# Interface mutations in a minibinder against NirD

The target is the nitrite reductase small subunit NirD from Actinomycetes.

Target sequence: MGGTVVEIASADGWTPVCRLDDLIPGRGVAALVDGAQVAVFRGLGDEVYAVGNLDPFSGAYVISRGIVGSRGGVPMVMSPMYKEAFDLRTGLCLDADDEAVALPVYQVRVQTAVAAEVG

Starting binder sequence: SLIKELKEVLEENGVDLKKVKEYYKEGKGYDKEVGKEIKKRFPHLTEPQAFGIARFIKRILKALEENEGNEEIVEENNKKALEHAIKFLKQQ

Co-folded model of the target and the binder:
């Protein structure tokens, strides 16, 4: 099965988590990488982001179900629980007054598989 | 009412809602001061969880201002979040 695979850096190198075609732009999926739940998002085009799925404010594993958008050009995801927004590149909460809270950020790559047939 | 239940859980655990509203009006320092109070009164929460509750309360206070204190409208717009916050404060 040909296609482009999304992989996340892991202890053993790179862990494939889904095909790029399985990511709907603006939507996320949850994956398990080295025992951690990771939320994986696709922006417009081929940019892909990976952050922790645990919403540290609510204690719920829901970031992958969040609303993706941008704020002043910054790609972000808004948790569905308390509506906290997180920068998808840095993991930082965008709305904190005087405390830095961040999602872990994972290194992601998009690997094109050799197609068996284009037809 | 879920907003009434949230107020009751907070007050029953020693949170001074008058002081919370004072920090809200000031704006600066709310997250730190109210977050610390929530962590103190609900030690089962982690620090980020306590700060998340404090920030959620801030959002509810803002929504009440925007809706002229109409708790029914604010409650309907935030029902799942209110239910989650109350459950979270009551312990797991």
């Amino acid at each position: 099965m040909g296609g482009t695979v999304v992989e996340i850096a892991s202890a053993d190198g790179w862990t494939p988590v889904c095909r790029l075609d399985d990511l709907i732009p603006g939507r996320g999926v949850a994956a398990l990488v080295d025992g951690a739940q990771v939320a994986v998002f696709r922006g417009l085009g081929d940019e892909v982001y990976a952050v922790g799925n645990l919403d540290p404010f609510s204690g719920a594993y829901v970031i992958s179900r969040g609303i993706v958008g941008s704020r002043g050009g910054v790609p972000m995801v808004m948790s569905p629980m308390y509506k906290e927004a997180f920068d998808l590149r840095t993991g930082l909460c965008l709305d904190a007054d005087d405390e830095a809270v961040a999602l872990p950020v994972y290194q992601v790559r998009v690997q094109t598989a050799v197609a068996a047939e284009v037809g | 009412s879920l907003i009434k239940e949230l107020k009751e859980v907070l007050e029953e655990n020693g949170v001074d809602l008058k002081k919370v509203k004072e920090y809200y009006k000031e704006g600066k320092g709310y997250d730190k001061e109210v977050g610390k109070e929530i962590k103190k009164r609900f030690p089962h929460l982690t620090e980020p969880q306590a700060f998340g509750i404090a920030r959620f309360i801030k959002r509810i206070l803002k929504a009440l201002e925007e809706n002229e204190g109409n708790e029914e409208i604010v409650e309907e717009n935030n029902k799942k979040a209110l239910e989650h916050a109350i459950k979270f404060l009551k312990q797991q």

All structures and binding effects described here are inferred by computation, not measured.

## Helices 4 and 5 against the target loops

Trial 1 combines G27K, F51Y and H84K, and is predicted to be affinity-reducing relative to the starting design, which serves as the first template. In that design, binder His84 on helix 5 hydrogen-bonds to the backbone of target Ser58 and rests against target Met81 and Tyr82. Binder Phe51 on helix 4 meets target Glu99, while the binder's loop residue Gly27 grazes target Asp97. The variant cannot be placed reliably, and the loss cannot be assigned to any one mutation.

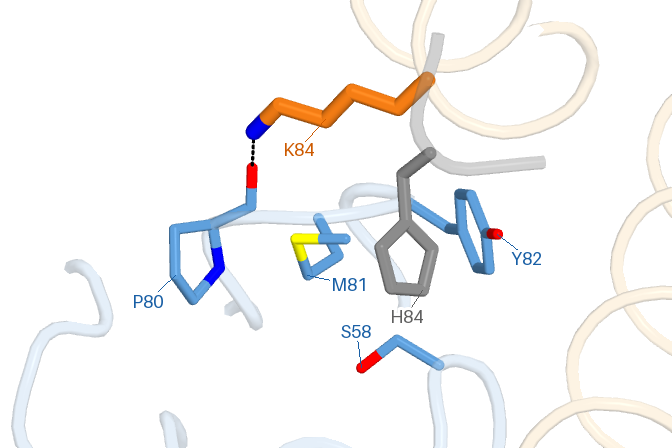
H84K is shown near target Ser58, Met81 and Tyr82, with the old side chain gray, the new one orange and target residues blue. Each close-up shows one of several predicted models, with close polar atoms joined by dashes; a bond that most other predictions lack is treated as absent in the text.

Trial 2 concerns Q49M, with which modelled binding improves greatly. Binder Gln49 on helix 4 lightly touches target Pro56, Phe57 and Gly59. Methionine keeps these contacts and also reaches target Ser58, against which binder Phe88 no longer packs closely. A flexible, nonpolar side chain may suit this loop better than an amide, although such small contact changes do not fully explain the gain. The variant becomes the template.

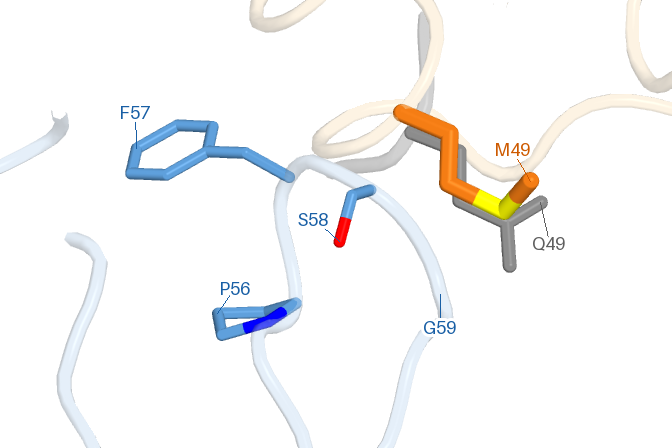
Q49M is shown beside target Pro56, Phe57, Ser58 and Gly59.

In trial 3, one would expect the A81W variant to bind far more weakly than the template. Binder Ala81 on helix 5 sits directly against target Tyr82. The tryptophan variant yields no dependable complex, suggesting that this spot has no room for a large ring.

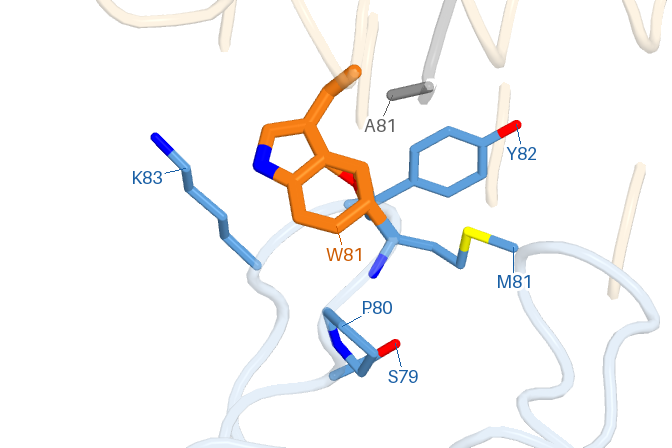
A81W is shown with target Pro80, Met81, Tyr82 and Lys83.

## The target's acidic patch and Tyr82

In trial 4, predicted affinity for the D31E variant goes down sharply. Binder Asp31 on helix 3 lies near target Asp97, which is also negatively charged. The longer glutamate might bring the two charges closer, but the variant's placement is too uncertain to confirm this.

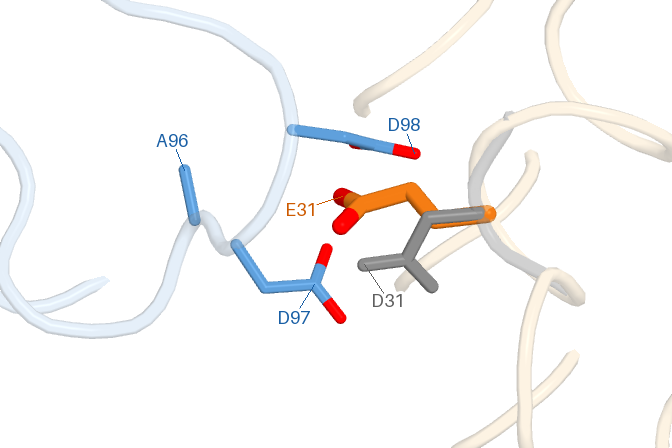
D31E is overlaid on the template's pose near target Ala96, Asp97 and Asp98.

For R55Y, in trial 5, computed affinity is much lower than the template's. Binder Arg55 on helix 4 lies against target Glu84 and Asp95, forming a salt bridge with the first and a hydrogen bond to the backbone of the second. No reliable arrangement emerges with tyrosine, plausibly because a neutral ring cannot complement this acidic surface.

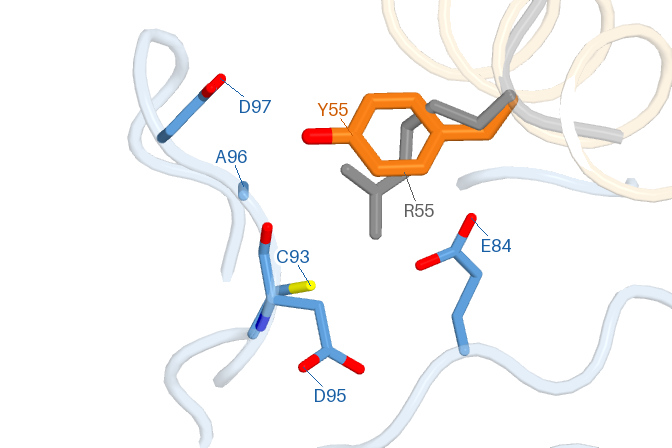
R55Y is overlaid on the template's pose near target Glu84, Cys93 and Asp95.

Trial 6 tests E47D, which the prediction classes as affinity-reducing. Binder Glu47 on helix 4 sits near the like charge of target Glu99, whereas the shorter aspartate makes no consistent contact with the target. Separating two acids would ordinarily help, so the contacts do not explain this result.

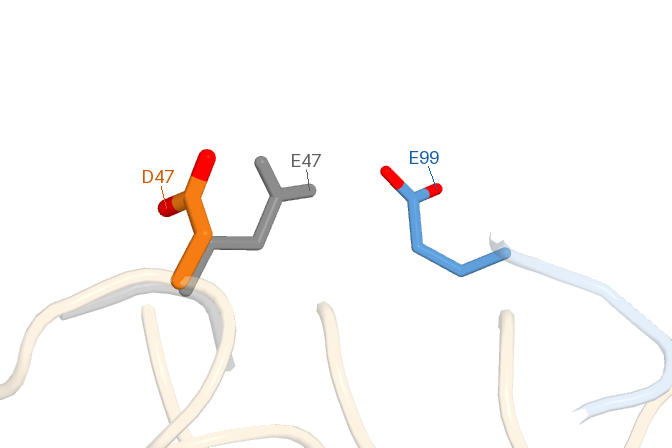
E47D is shown with target Glu99.

Trial 7 examines A81K, and predicted binding worsens markedly. Lysine replaces the binder methyl group that rests on target Tyr82, and the variant has no well-defined position on the target. Together with the tryptophan result, this suggests a space too confined for large side chains, whether aromatic or charged.

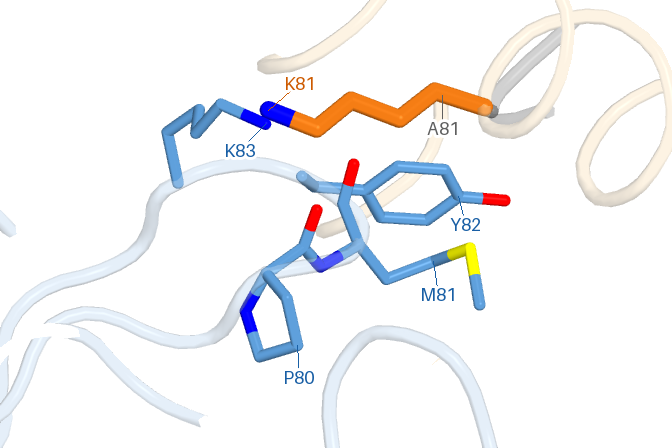
A81K is superimposed on the template's pose beside target Met81, Tyr82 and Lys83.

The F56Y variant of trial 8 is expected to bind much more weakly than the template. Binder Phe56 on helix 4 packs against target Tyr82, and adding just a hydroxyl leaves no trustworthy model of the complex. That group may crowd the contact or be buried without a hydrogen-bonding partner.

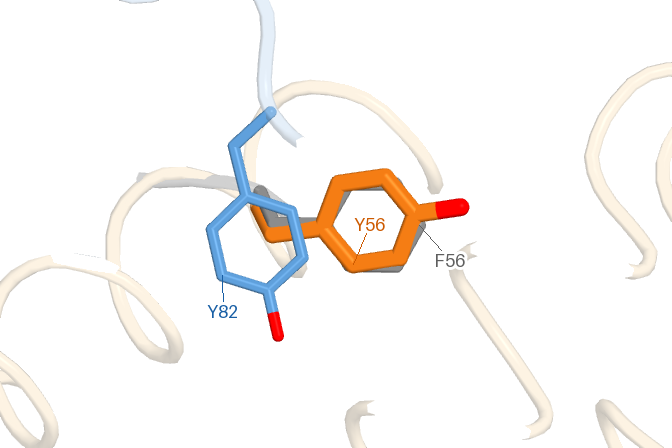
F56Y is shown with target Tyr82.

Trial 9 combines P48T, M49Q and R55Y on helix 4, and predicted affinity falls steeply. Binder Thr48 keeps proline's contact with target Pro56 and adds target Phe57, while binder Gln49 loses methionine's light touch on target Ser58. Binder Tyr55 lies against target Phe57, Glu84 and Asp95, but lacks arginine's salt bridge and hydrogen bond. Elsewhere, binder Phe88 regains its packing against target Ser58, and binder Ile53 loosens from target Tyr82. Earlier trials favor both Met49 and Arg55 individually, so their removal could account for the drop, leaving the effect of P48T unknown. The template still carries only Q49M.

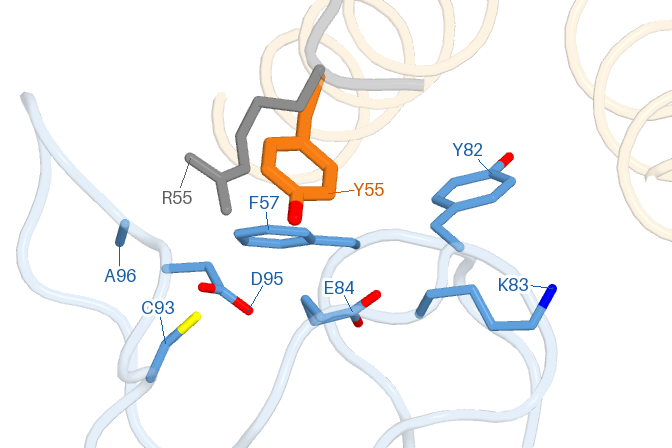
R55Y is shown among target Phe57, Tyr82, Glu84 and Asp95.

## Helix 5 and the interface rim

For F88V, in trial 10, computed affinity is much higher than the template's. Binder Phe88 on helix 5 only brushes target Ser58, and valine makes similarly light contact with target Ser58 and Tyr82. The clearer change is at binder Met49, which now settles against target Ser58 and Gly59. Removing the rigid, bulky ring may let helix 4 sit more closely on that loop. F88V joins Q49M in the template.

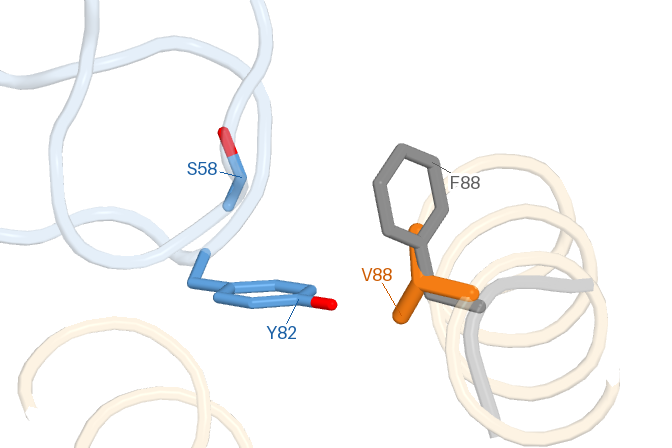
F88V is shown with target Ser58 and Tyr82.

Trial 11 introduces N77M, predicted to be affinity-neutral. Neither asparagine nor methionine at this position on binder helix 5 makes a lasting contact with the target, which fits the lack of effect. The template keeps Asn77.

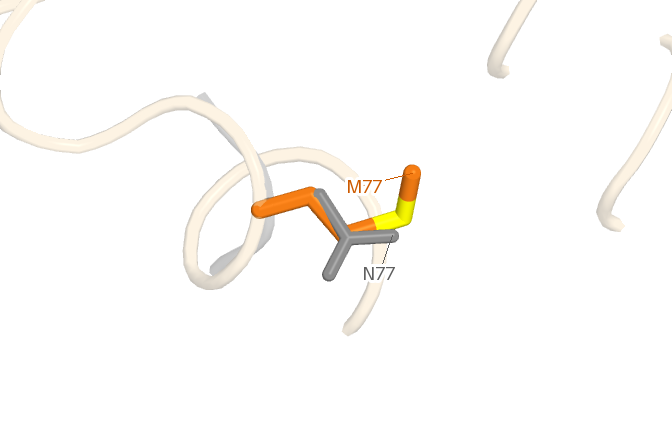
N77M is shown with no target residue near enough to be drawn.

Trial 12 brings together F51L, I53T and K80E, and modelled binding improves. On helix 4, binder Phe51 only skims target Phe57 and Glu99, whereas leucine packs against the Phe57 ring. Binder Thr53 keeps isoleucine's faint contact with target Tyr82 and adds another with target Phe57. On helix 5, binder Lys80 just reaches target Met81, while glutamate rests against it and forms a salt bridge with target Arg65. Closer nonpolar packing and the change of charge are both plausible contributors, but this trial does not separate them. All three mutations enter the template.

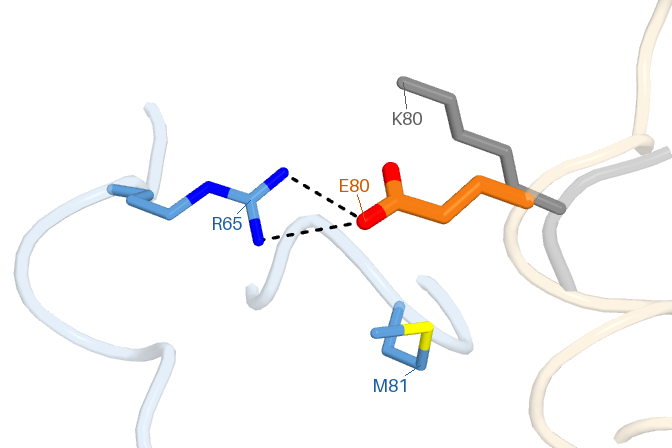
K80E is shown with target Arg65 and Met81.

## The inner face of helix 4

In trial 13, one would expect the G52D variant to bind far more weakly than the template. Binder Gly52 lies in light contact with the rings of target Phe57 and Tyr82. Aspartate would push both bulk and charge into this aromatic setting, which may be why the variant finds no convincing fit.

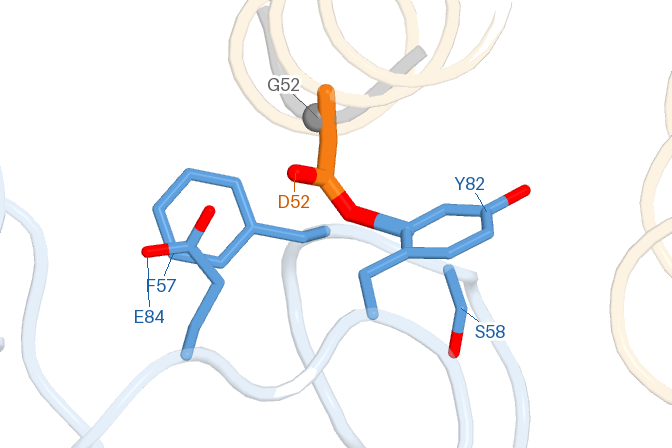
G52D is shown among target Phe57, Ser58, Tyr82 and Glu84.

Trial 14 combines T46F, M49S and F56V, and predicted affinity goes down substantially. In the template, the binder's loop residue Thr46 grazes target Pro56. Binder Met49 makes a backbone-to-backbone hydrogen bond with that proline and covers target Ser58 and Gly59, while binder Phe56 meets target Tyr82. The variant's contacts cannot be assigned reliably. Serine and valine probably fill less of the interface, but no single mutation can be blamed.

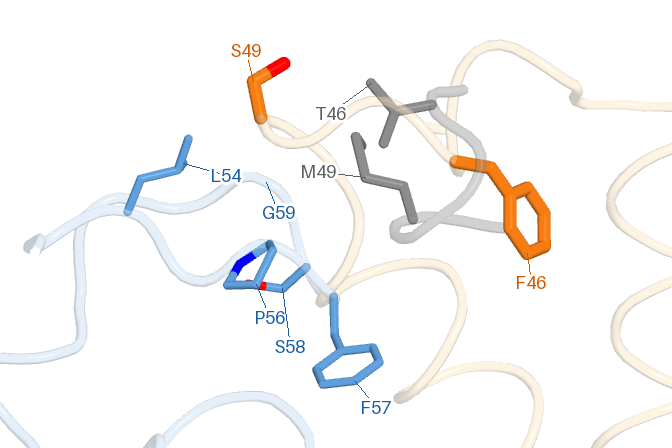
M49S and T46F are overlaid on the template's pose near target Pro56, Phe57, Ser58 and Gly59.

With M49S, G52Y and R59Y, in trial 15, computed affinity is far lower than the template's. The variant shortens binder Met49 and places a ring where binder Gly52 faces target Phe57 and Tyr82. It also replaces binder Arg59, which hydrogen-bonds to the backbone of target Tyr82 and lies along target Lys83. No credible complex results, and lost packing, crowding or the missing hydrogen bond could each contribute.

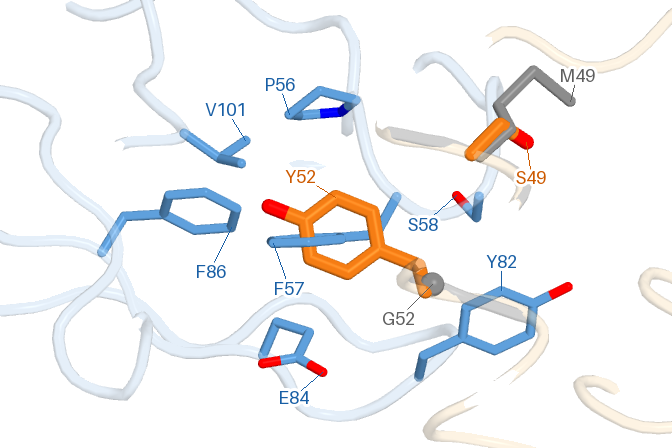
M49S and G52Y are superimposed on the template's pose near target Pro56, Phe57, Ser58 and Tyr82.

## Around target Met81 and Tyr82

Trial 16 tests V88M, which the prediction classes as affinity-neutral. Binder Val88 lightly touches target Ser58 and Tyr82, and methionine retains only the contact with Ser58. The earlier gain here therefore seems to reflect the removal of phenylalanine more than any particular contact made by valine. The template keeps Val88.

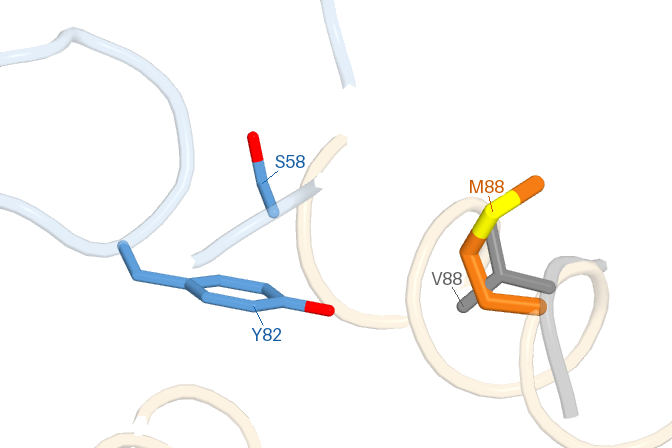
V88M is shown beside target Ser58 and Tyr82.

Trial 17 concerns G52F, with which modelled binding worsens greatly. Phenylalanine might seem a natural partner for target Phe57 and Tyr82, the rings next to binder Gly52, yet the variant cannot be positioned with confidence. Since acidic and aromatic replacements fare similarly, lack of space is the likeliest shared cause.

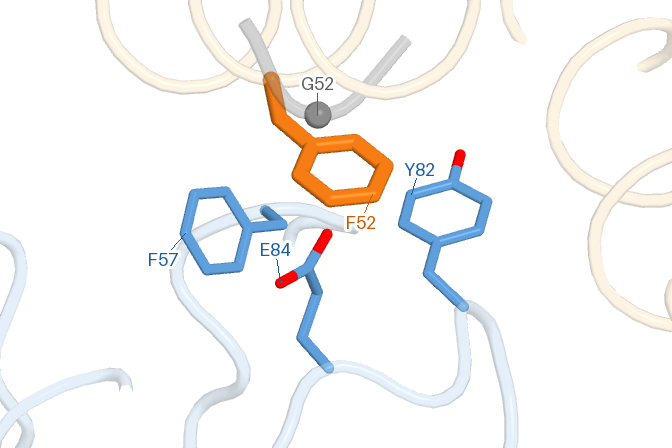
G52F is shown with target Phe57, Tyr82 and Glu84.

The A81V variant of trial 18 is expected to bind more weakly than the template. Valine, like binder Ala81, rests against target Met81 and Tyr82. However, binder Glu80 loses its packing against target Met81, and binder His84 and Ala85 lose theirs against target Tyr82. The branched side chain appears to hold its helix 5 neighbors off the surface, so even modest added bulk is unfavorable here.

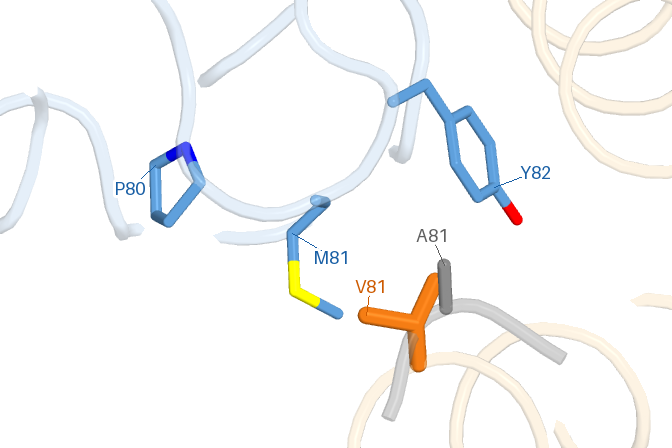
A81V is shown beside target Pro80, Met81 and Tyr82.

In trial 19, predicted affinity for the E80V variant stays about the same. Valine gives up the salt bridge between binder Glu80 and target Arg65, and keeps only a glancing contact with target Met81. The bridge thus appears dispensable, and the gain in trial 12 may instead come from the helix 4 mutations or from removing lysine. The template keeps Glu80.

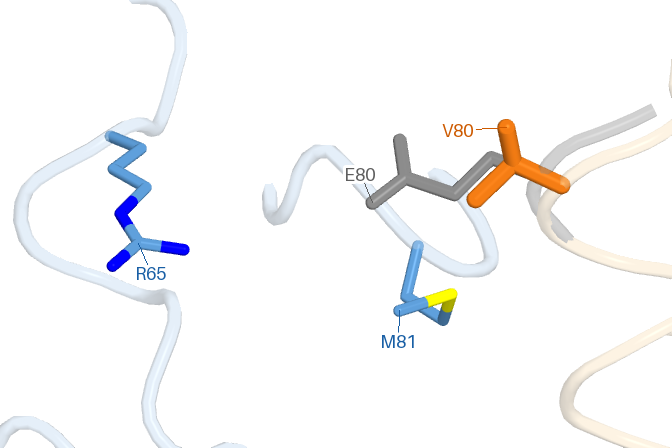
E80V is shown with target Arg65 and Met81.

## The interface as a whole

The best design is the template from trial 12, carrying Q49M, F51L, I53T, K80E and F88V. Its interface is modelled with confidence, and it is predicted to bind far better than the starting design.

Final binder sequence: SLIKELKEVLEENGVDLKKVKEYYKEGKGYDKEVGKEIKKRFPHLTEPMALGTARFIKRILKALEENEGNEEIVEENNKEALEHAIKVLKQQ

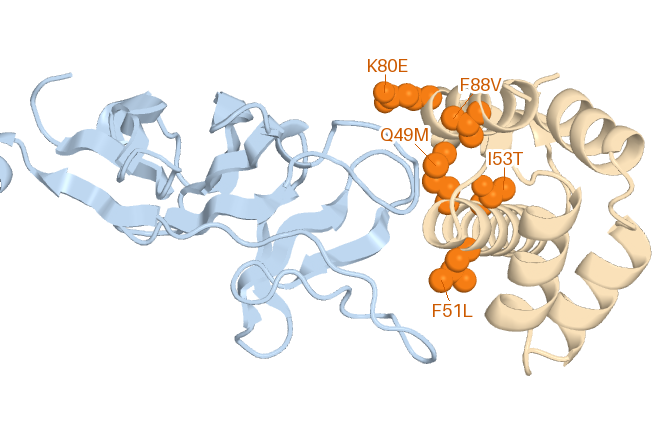
The final complex is shown with the target pale blue, the binder pale orange and the side chains that differ from the start as orange spheres.

The predictions favor a binder whose helices 4 and 5 fit closely around target Tyr82 and the target loop from Pro56 to Gly59. Binder Phe56, Ala81, His84 and Ala85 surround the tyrosine, while binder Pro48, Met49 and Leu51 offer nonpolar surface to the loop. The fit appears to need minimal side chains at binder positions 52 and 81, phenylalanine over tyrosine at 56, methionine over glutamine at 49, and valine or methionine over phenylalanine at 88.

Among polar contacts, the predictions favor keeping binder Arg55 paired with target Glu84. Binder Arg59 and His84 hydrogen-bond to the target backbone, although neither is tested alone. Binder positions 77 and 80 tolerate the nonpolar replacements tried. The changes predicted to be worth avoiding are added bulk at binder positions 52 and 81, a neutral ring at 55, a hydroxyl on the ring at 56, and the seemingly conservative acid swaps D31E and E47D.